# Minibinder replacements against an IPExxxVDY family protein

The binder covers a patch of an IPExxxVDY family protein from Bacteroidota where β-strands present mostly nonpolar side chains, bordered by polar loops and the C-terminal stretch. The binding effects described here are predictions from modelled interfaces, and neither structures nor outcomes are measured.

Target sequence: MKKISFDFKTNLPGLSMVYAIPPSSLKRVRRDYTHENFFLELVNLEQIIEFYFTDDTAQFKQVGENNGYKTELILVAPKDQPVNRNIFRELLAGYWFVLFVDQNNYIRLIGTEENQLRFSLEASTSGRNQVNCSFAGYQDEQALFIENSGINIL

Starting binder: SEAEELAERLKEIAKELLKLGYLIASMNAKQVYKNVMKGKRNIEHAKRVLRYAREDYEVAKKVNPEAAELFKEMIEILKRLIEIFEEEERAS

Initially, the binder's helix 2 lies across target Met17, Tyr19, Leu42, Leu99 and Ile107, while helix 3 meets target Asn105, Asn148, Gly150 and Ile151. All replacements are in the binder. Each variant is made from and compared with the parent, the best design so far.

## L20Y/M27N

For L20Y/M27N, the predicted binding verdict is unfavorable. Binder Met27 rests against target Met17, Tyr19, Leu99 and Ile107, whereas Leu20 in helix 1 has no stable contact. The variant cannot be placed confidently on the target. A short, polar asparagine probably suits that greasy patch poorly, though Tyr20 may also contribute. The parent stays.

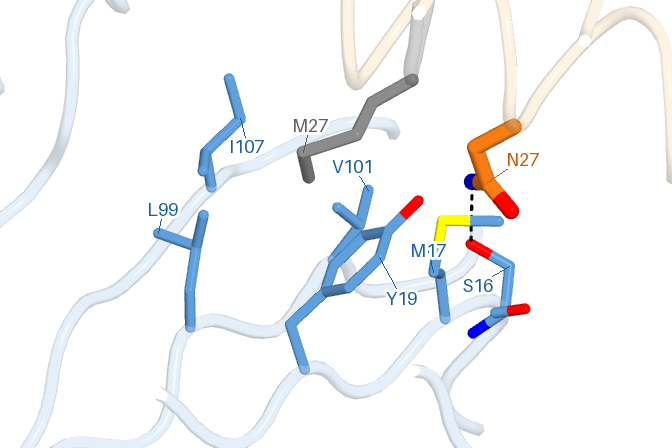
M27N near target Met17, Tyr19, Leu99 and Ile107, with the old side chain gray, the new one orange and target residues blue. Only one of the repeated predictions is pictured each time, with dashes for its possible hydrogen bonds; the discussion ignores those that don't recur across predictions.

## N28H/N42D

Once the binder acquires N28H/N42D, the complex is predicted to be far more stable. Binder Asn28 in helix 2 hydrogen-bonds to target Asn148; His28 instead lays its ring against target Ile107. In a binder loop, Asp42 hydrogen-bonds to target Asn105, where Asn42 had no lasting partner.

Binder Asn35 also bonds to Asn105, and binder Ile24 gains target Leu99 and Ile146. Closer packing and new polar contacts could both help. This variant becomes the parent.

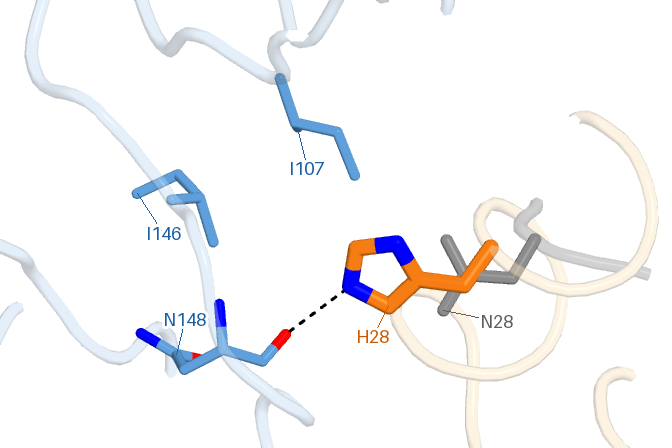
N28H beside target Ile107, Ile146 and Asn148.

## D42S/Y52F

With D42S/Y52F, modelled binding gets much worse. Binder Ser42 loses the bond to target Asn105. In helix 3, Tyr52 lies against target Glu147 and Asn148, but Phe52, lacking the hydroxyl, meets Asn105 and Asn148. The binder shifts, and its Ile24 trades target Leu99, Ile146 and Ser149 for Ile107. Either lost polar group may have helped set the pose. The parent is retained.

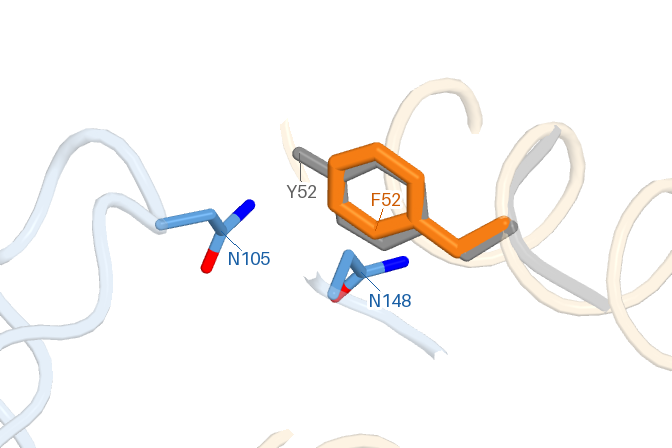
Y52F near target Asn105 and Asn148, with the old binder overlaid on the new pose.

## L18N/Y22R

In silico, L18N/Y22R looks like a major downgrade. Binder Leu18 in helix 1 only grazes target Leu45, and Tyr22 in the following loop leans on target Ile151. Neither new residue keeps a consistent contact. Position 22 plausibly needs a nonpolar surface, although Asn18 could also unsettle its helix. Both replacements are dropped.

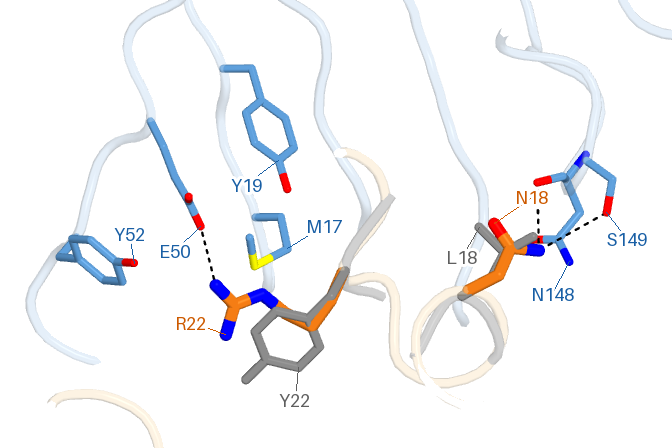
L18N/Y22R with target Met17, Tyr19, Glu50, Tyr52, Asn148 and Ser149, the old binder overlaid on the new pose.

## L23G/Y52R

L23G/Y52R is expected to weaken binding greatly. Binder Leu23 in helix 2 nestles among target Tyr19, Leu42 and Leu99, and glycine has no side chain to fill that space. The binder adopts another pose, with the Gly23 backbone bonding to target Asn148 and Arg52 leaving target Glu147 and Asn148 for Met17. Lost nonpolar anchoring is a likely contributor. The parent stands.

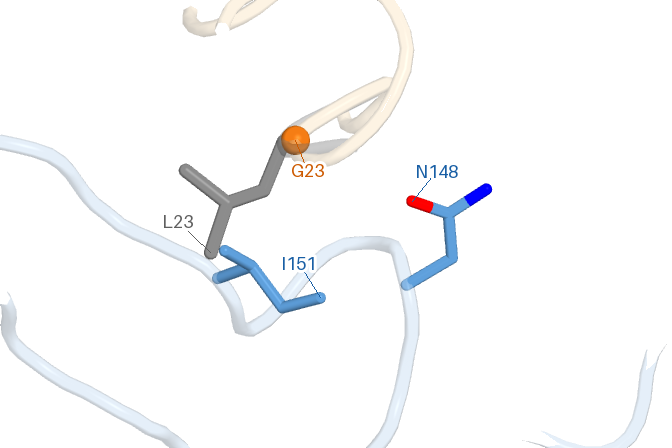
L23G near target Asn148 and Ile151, with the old binder overlaid on the new pose.

## Y22I/K40E

Looking at Y22I/K40E, the computed binding verdict is favorable. Binder Ile22 contacts target Ile153 in place of Tyr22's partner, Ile151, preserving nonpolar contact with the C-terminal stretch. Binder Lys40, in a loop, touches target Thr10 and bonds to the Gln103 backbone; Glu40 gives up both.

Elsewhere, the binder's Ala25 backbone bonds to target Ser149, its Glu55 bonds to Asn148, and its Arg48 meets Tyr106. These gains may outweigh the losses, and the pair is carried forward.

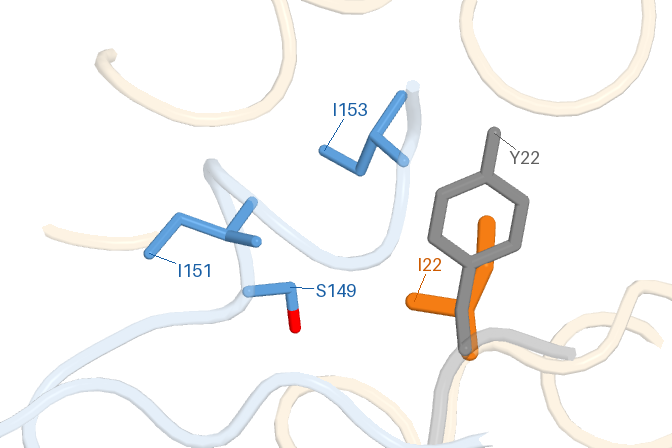
Y22I beside target Ser149, Ile151 and Ile153.

## L23F/K30Q

If the binder takes on L23F/K30Q, the modelled complex is much less stable. Binder Phe23 keeps leucine's partners and adds target Leu45 and Ile48. Further along helix 2, Gln30 still touches target Met17 but loses Lys30's salt bridge to target Glu50.

Binder Ile24 also leaves target Leu99, and binder Asp56 loses its bond to the Gly150 backbone. The missing charge, crowding by the ring, or both may be responsible. The parent is unchanged.

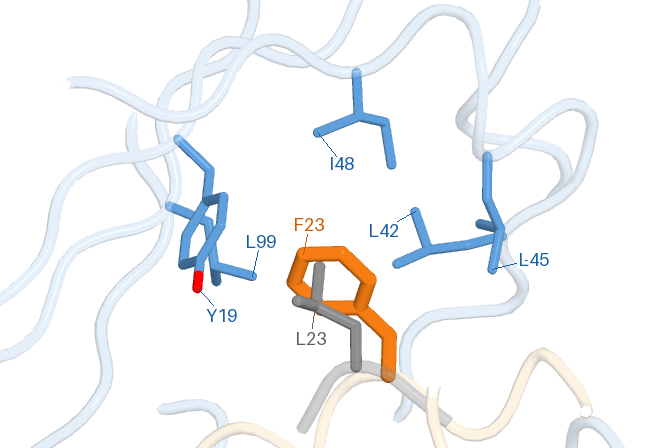
L23F among target Tyr19, Leu42, Leu45, Ile48 and Leu99.

## V32I/K79E

When it comes to V32I/K79E, predicted binding gets better. Neither binder position, 32 in helix 2 or 79 in helix 4, has a persistent target contact before or after, and binder Asp56 loses its bond to the target Gly150 backbone. The contacts do not explain the gain; internal packing or overall charge might. This variant is the new parent.

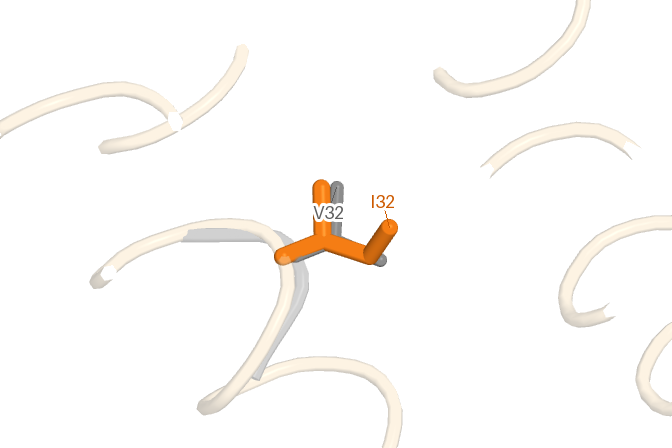
V32I, with no target residue close enough to be drawn.

## K38H/V63I

Checked in silico, K38H/V63I looks like a downgrade. Binder position 38 has no stable contact as either lysine or histidine. In helix 3, Val63 touches target Ile153 and Leu154, while Ile63 keeps only Leu154. Binder Ile24 adds target Ser149. The larger Ile63 may fit the target's tail less well, but its effect is not isolated. The parent stays.

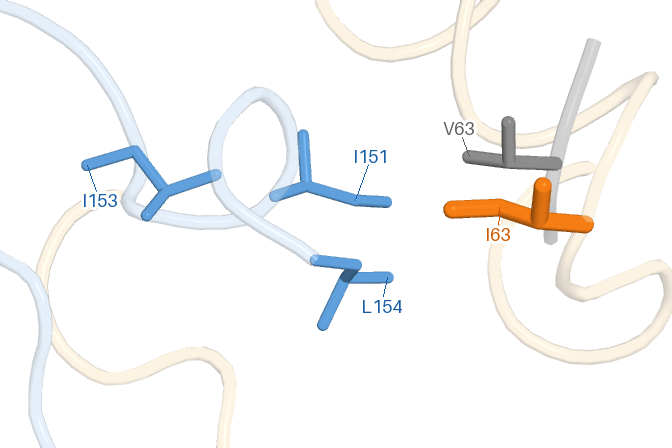
V63I near target Ile151, Ile153 and Leu154.

## I24W/R48Q

I24W/R48Q is expected to weaken binding sharply. Binder Ile24 sits among target Leu99, Ile107, Ile146 and Asn148. Binder Arg48 in helix 3 bonds to the backbone of target Asn104 and Asn105 and lies against Tyr106. No reliable pose emerges for the variant. Tryptophan may be too bulky for its site, and glutamine lacks arginine's reach. Neither is kept.

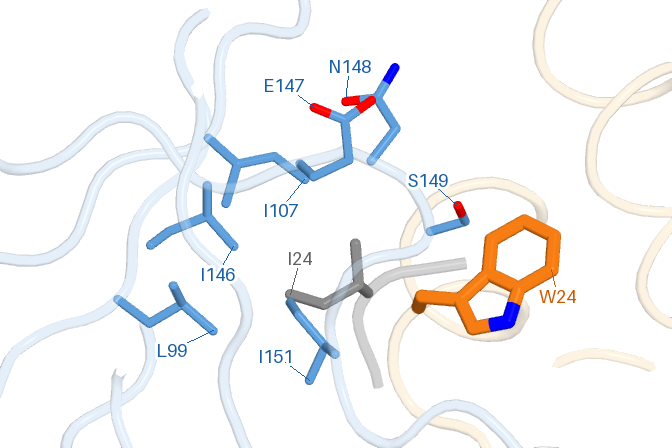
I24W with target Leu99, Ile107, Ile146 and Asn148.

## I24S/Y52R

For I24S/Y52R, the predicted verdict is strongly unfavorable. Serine removes most of binder Ile24's nonpolar surface, and arginine replaces binder Tyr52, which both touches and hydrogen-bonds to target Glu147. Although arginine could in principle pair with that glutamate, the binder's placement becomes uncertain, so no new contacts can be assigned. The parent is retained.

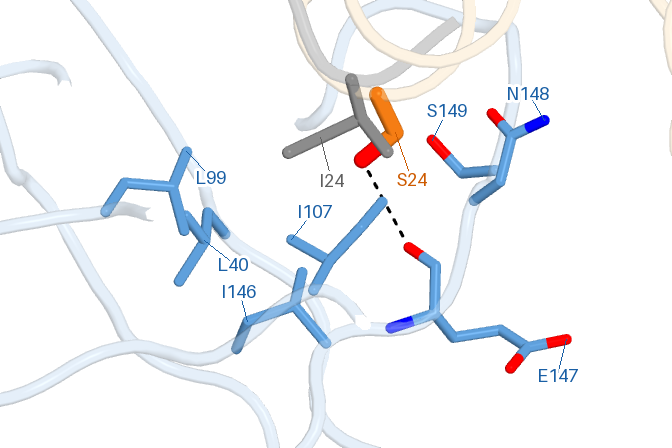
I24S with target Leu40, Leu99, Ile107 and Ile146.

## I24T/Q31G

Assuming the binder acquires I24T/Q31G, the complex is predicted to be far less stable. Binder Thr24 keeps target Ile146 and Asn148 but loses Leu99 and Ile107. Binder Gln31 in helix 2 bonds to target Ser16 and Asn105 and lies against Met17 and Val101; Gly31 merely brushes Met17 and Asn105.

Binder Asn35 also loses its bond to Asn105. Both replacements strip away contact, and glycine may loosen the helix too. The parent stands.

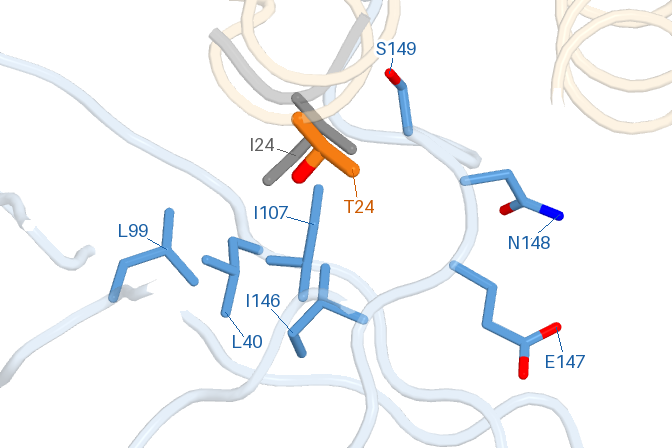
I24T near target Leu99, Ile107, Ile146 and Asn148.

## H28Y/Q31M

With H28Y/Q31M, computed binding gets worse. Binder His28 touches target Ile107 and bonds to the Glu147 backbone, whereas Tyr28 only rests on Asn148. Binder Met31 retains glutamine's packing and adds Ile107, but forfeits the bonds to target Ser16 and Asn105. Binder Tyr52 loses its bond to Glu147 as well. The added nonpolar contact apparently does not make up for these losses. Both replacements are dropped.

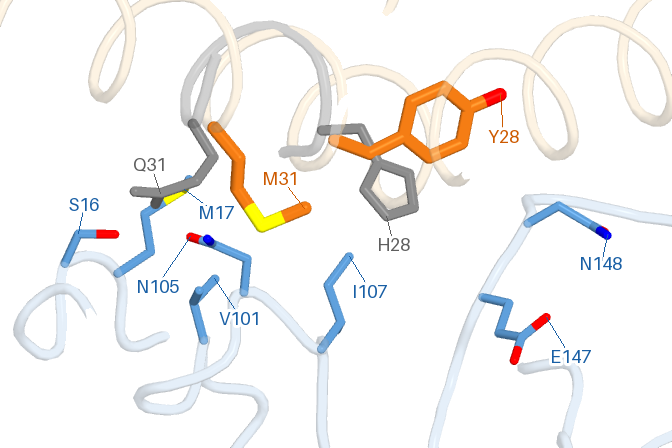
H28Y/Q31M near target Ser16, Met17, Asn105, Ile107, Glu147 and Asn148.

## M27Y/Q31I

In silico, M27Y/Q31I looks like a large downgrade. The variant has no dependable pose. A rigid tyrosine may not fit where binder Met27 bends among target Met17, Tyr19, Leu99 and Ile107, and isoleucine cannot reproduce binder Gln31's side-chain bonds to target Ser16 and Asn105. The parent is unchanged.

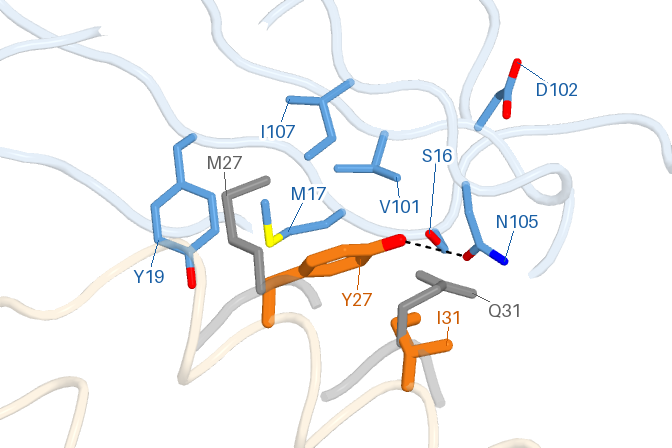
M27Y/Q31I with target Ser16, Met17, Tyr19, Val101, Asn105 and Ile107.

## L18E/K30R

L18E/K30R is expected to leave binding about as is. Binder Arg30 preserves lysine's contact with target Met17 and salt bridge to Glu50, and adds a hydrogen bond to Tyr19. Binder Glu18 replaces a glancing contact with target Leu45 by a negative charge near Glu50, and binder Tyr52 loses its bond to target Glu147. Gains and losses may cancel. The parent stays.

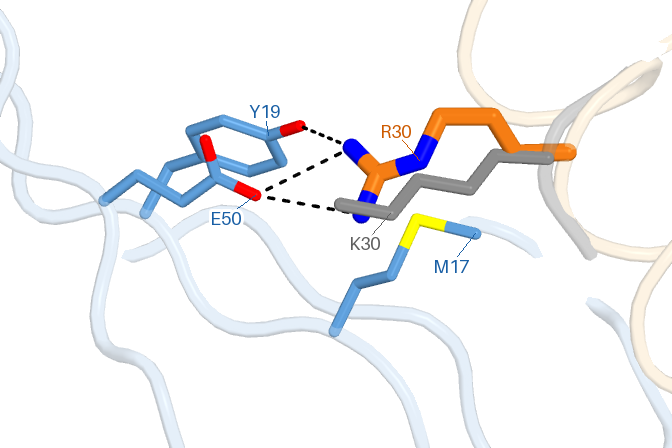
K30R beside target Met17, Tyr19 and Glu50.

## The resulting binder

The best design carries N28H/N42D, Y22I/K40E and V32I/K79E. Its modelled interface is confident, and its predicted binding is far better than that of the start.

Final binder: SEAEELAERLKEIAKELLKLGILIASMHAKQIYKNVMKGERDIEHAKRVLRYAREDYEVAKKVNPEAAELFKEMIEILERLIEIFEEEERAS

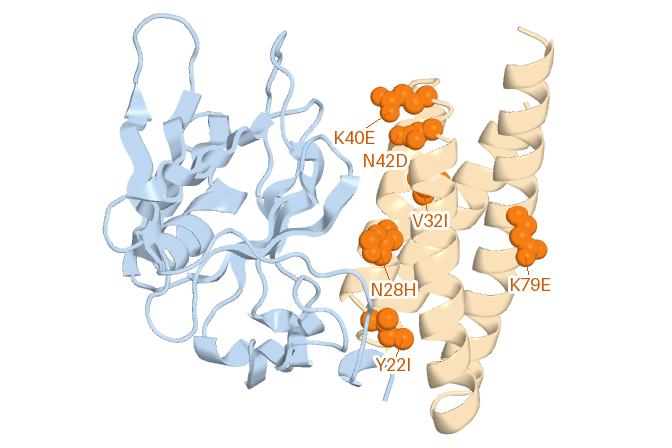
The final complex, with the target pale blue, the binder pale orange and side chains that differ from the start as orange spheres.

## What this target wants from a binder

Because replacements come in pairs, preferences at single positions are inferences. The predictions favor medium-sized, nonpolar side chains at binder Leu23, Ile24 and Met27, covering target Met17, Tyr19, Leu42, Leu99, Ile107 and Ile146. Binder Ile22 and Val63 extend this packing to target Ile153 and Leu154.

Around that core, they favor binder His28 against target Ile107 and the Glu147 backbone, a positive charge at binder position 30 for Glu50, and binder Gln31 bonding to Ser16 and Asn105. On helix 3, Arg48 serves the backbone of target Asn104 and Asn105, and Tyr52 serves Glu147.

The predictions argue against small, polar or aromatic replacements at binder positions 23, 24 and 27, and against giving up the surrounding hydrogen bonds or salt bridge for extra nonpolar contact.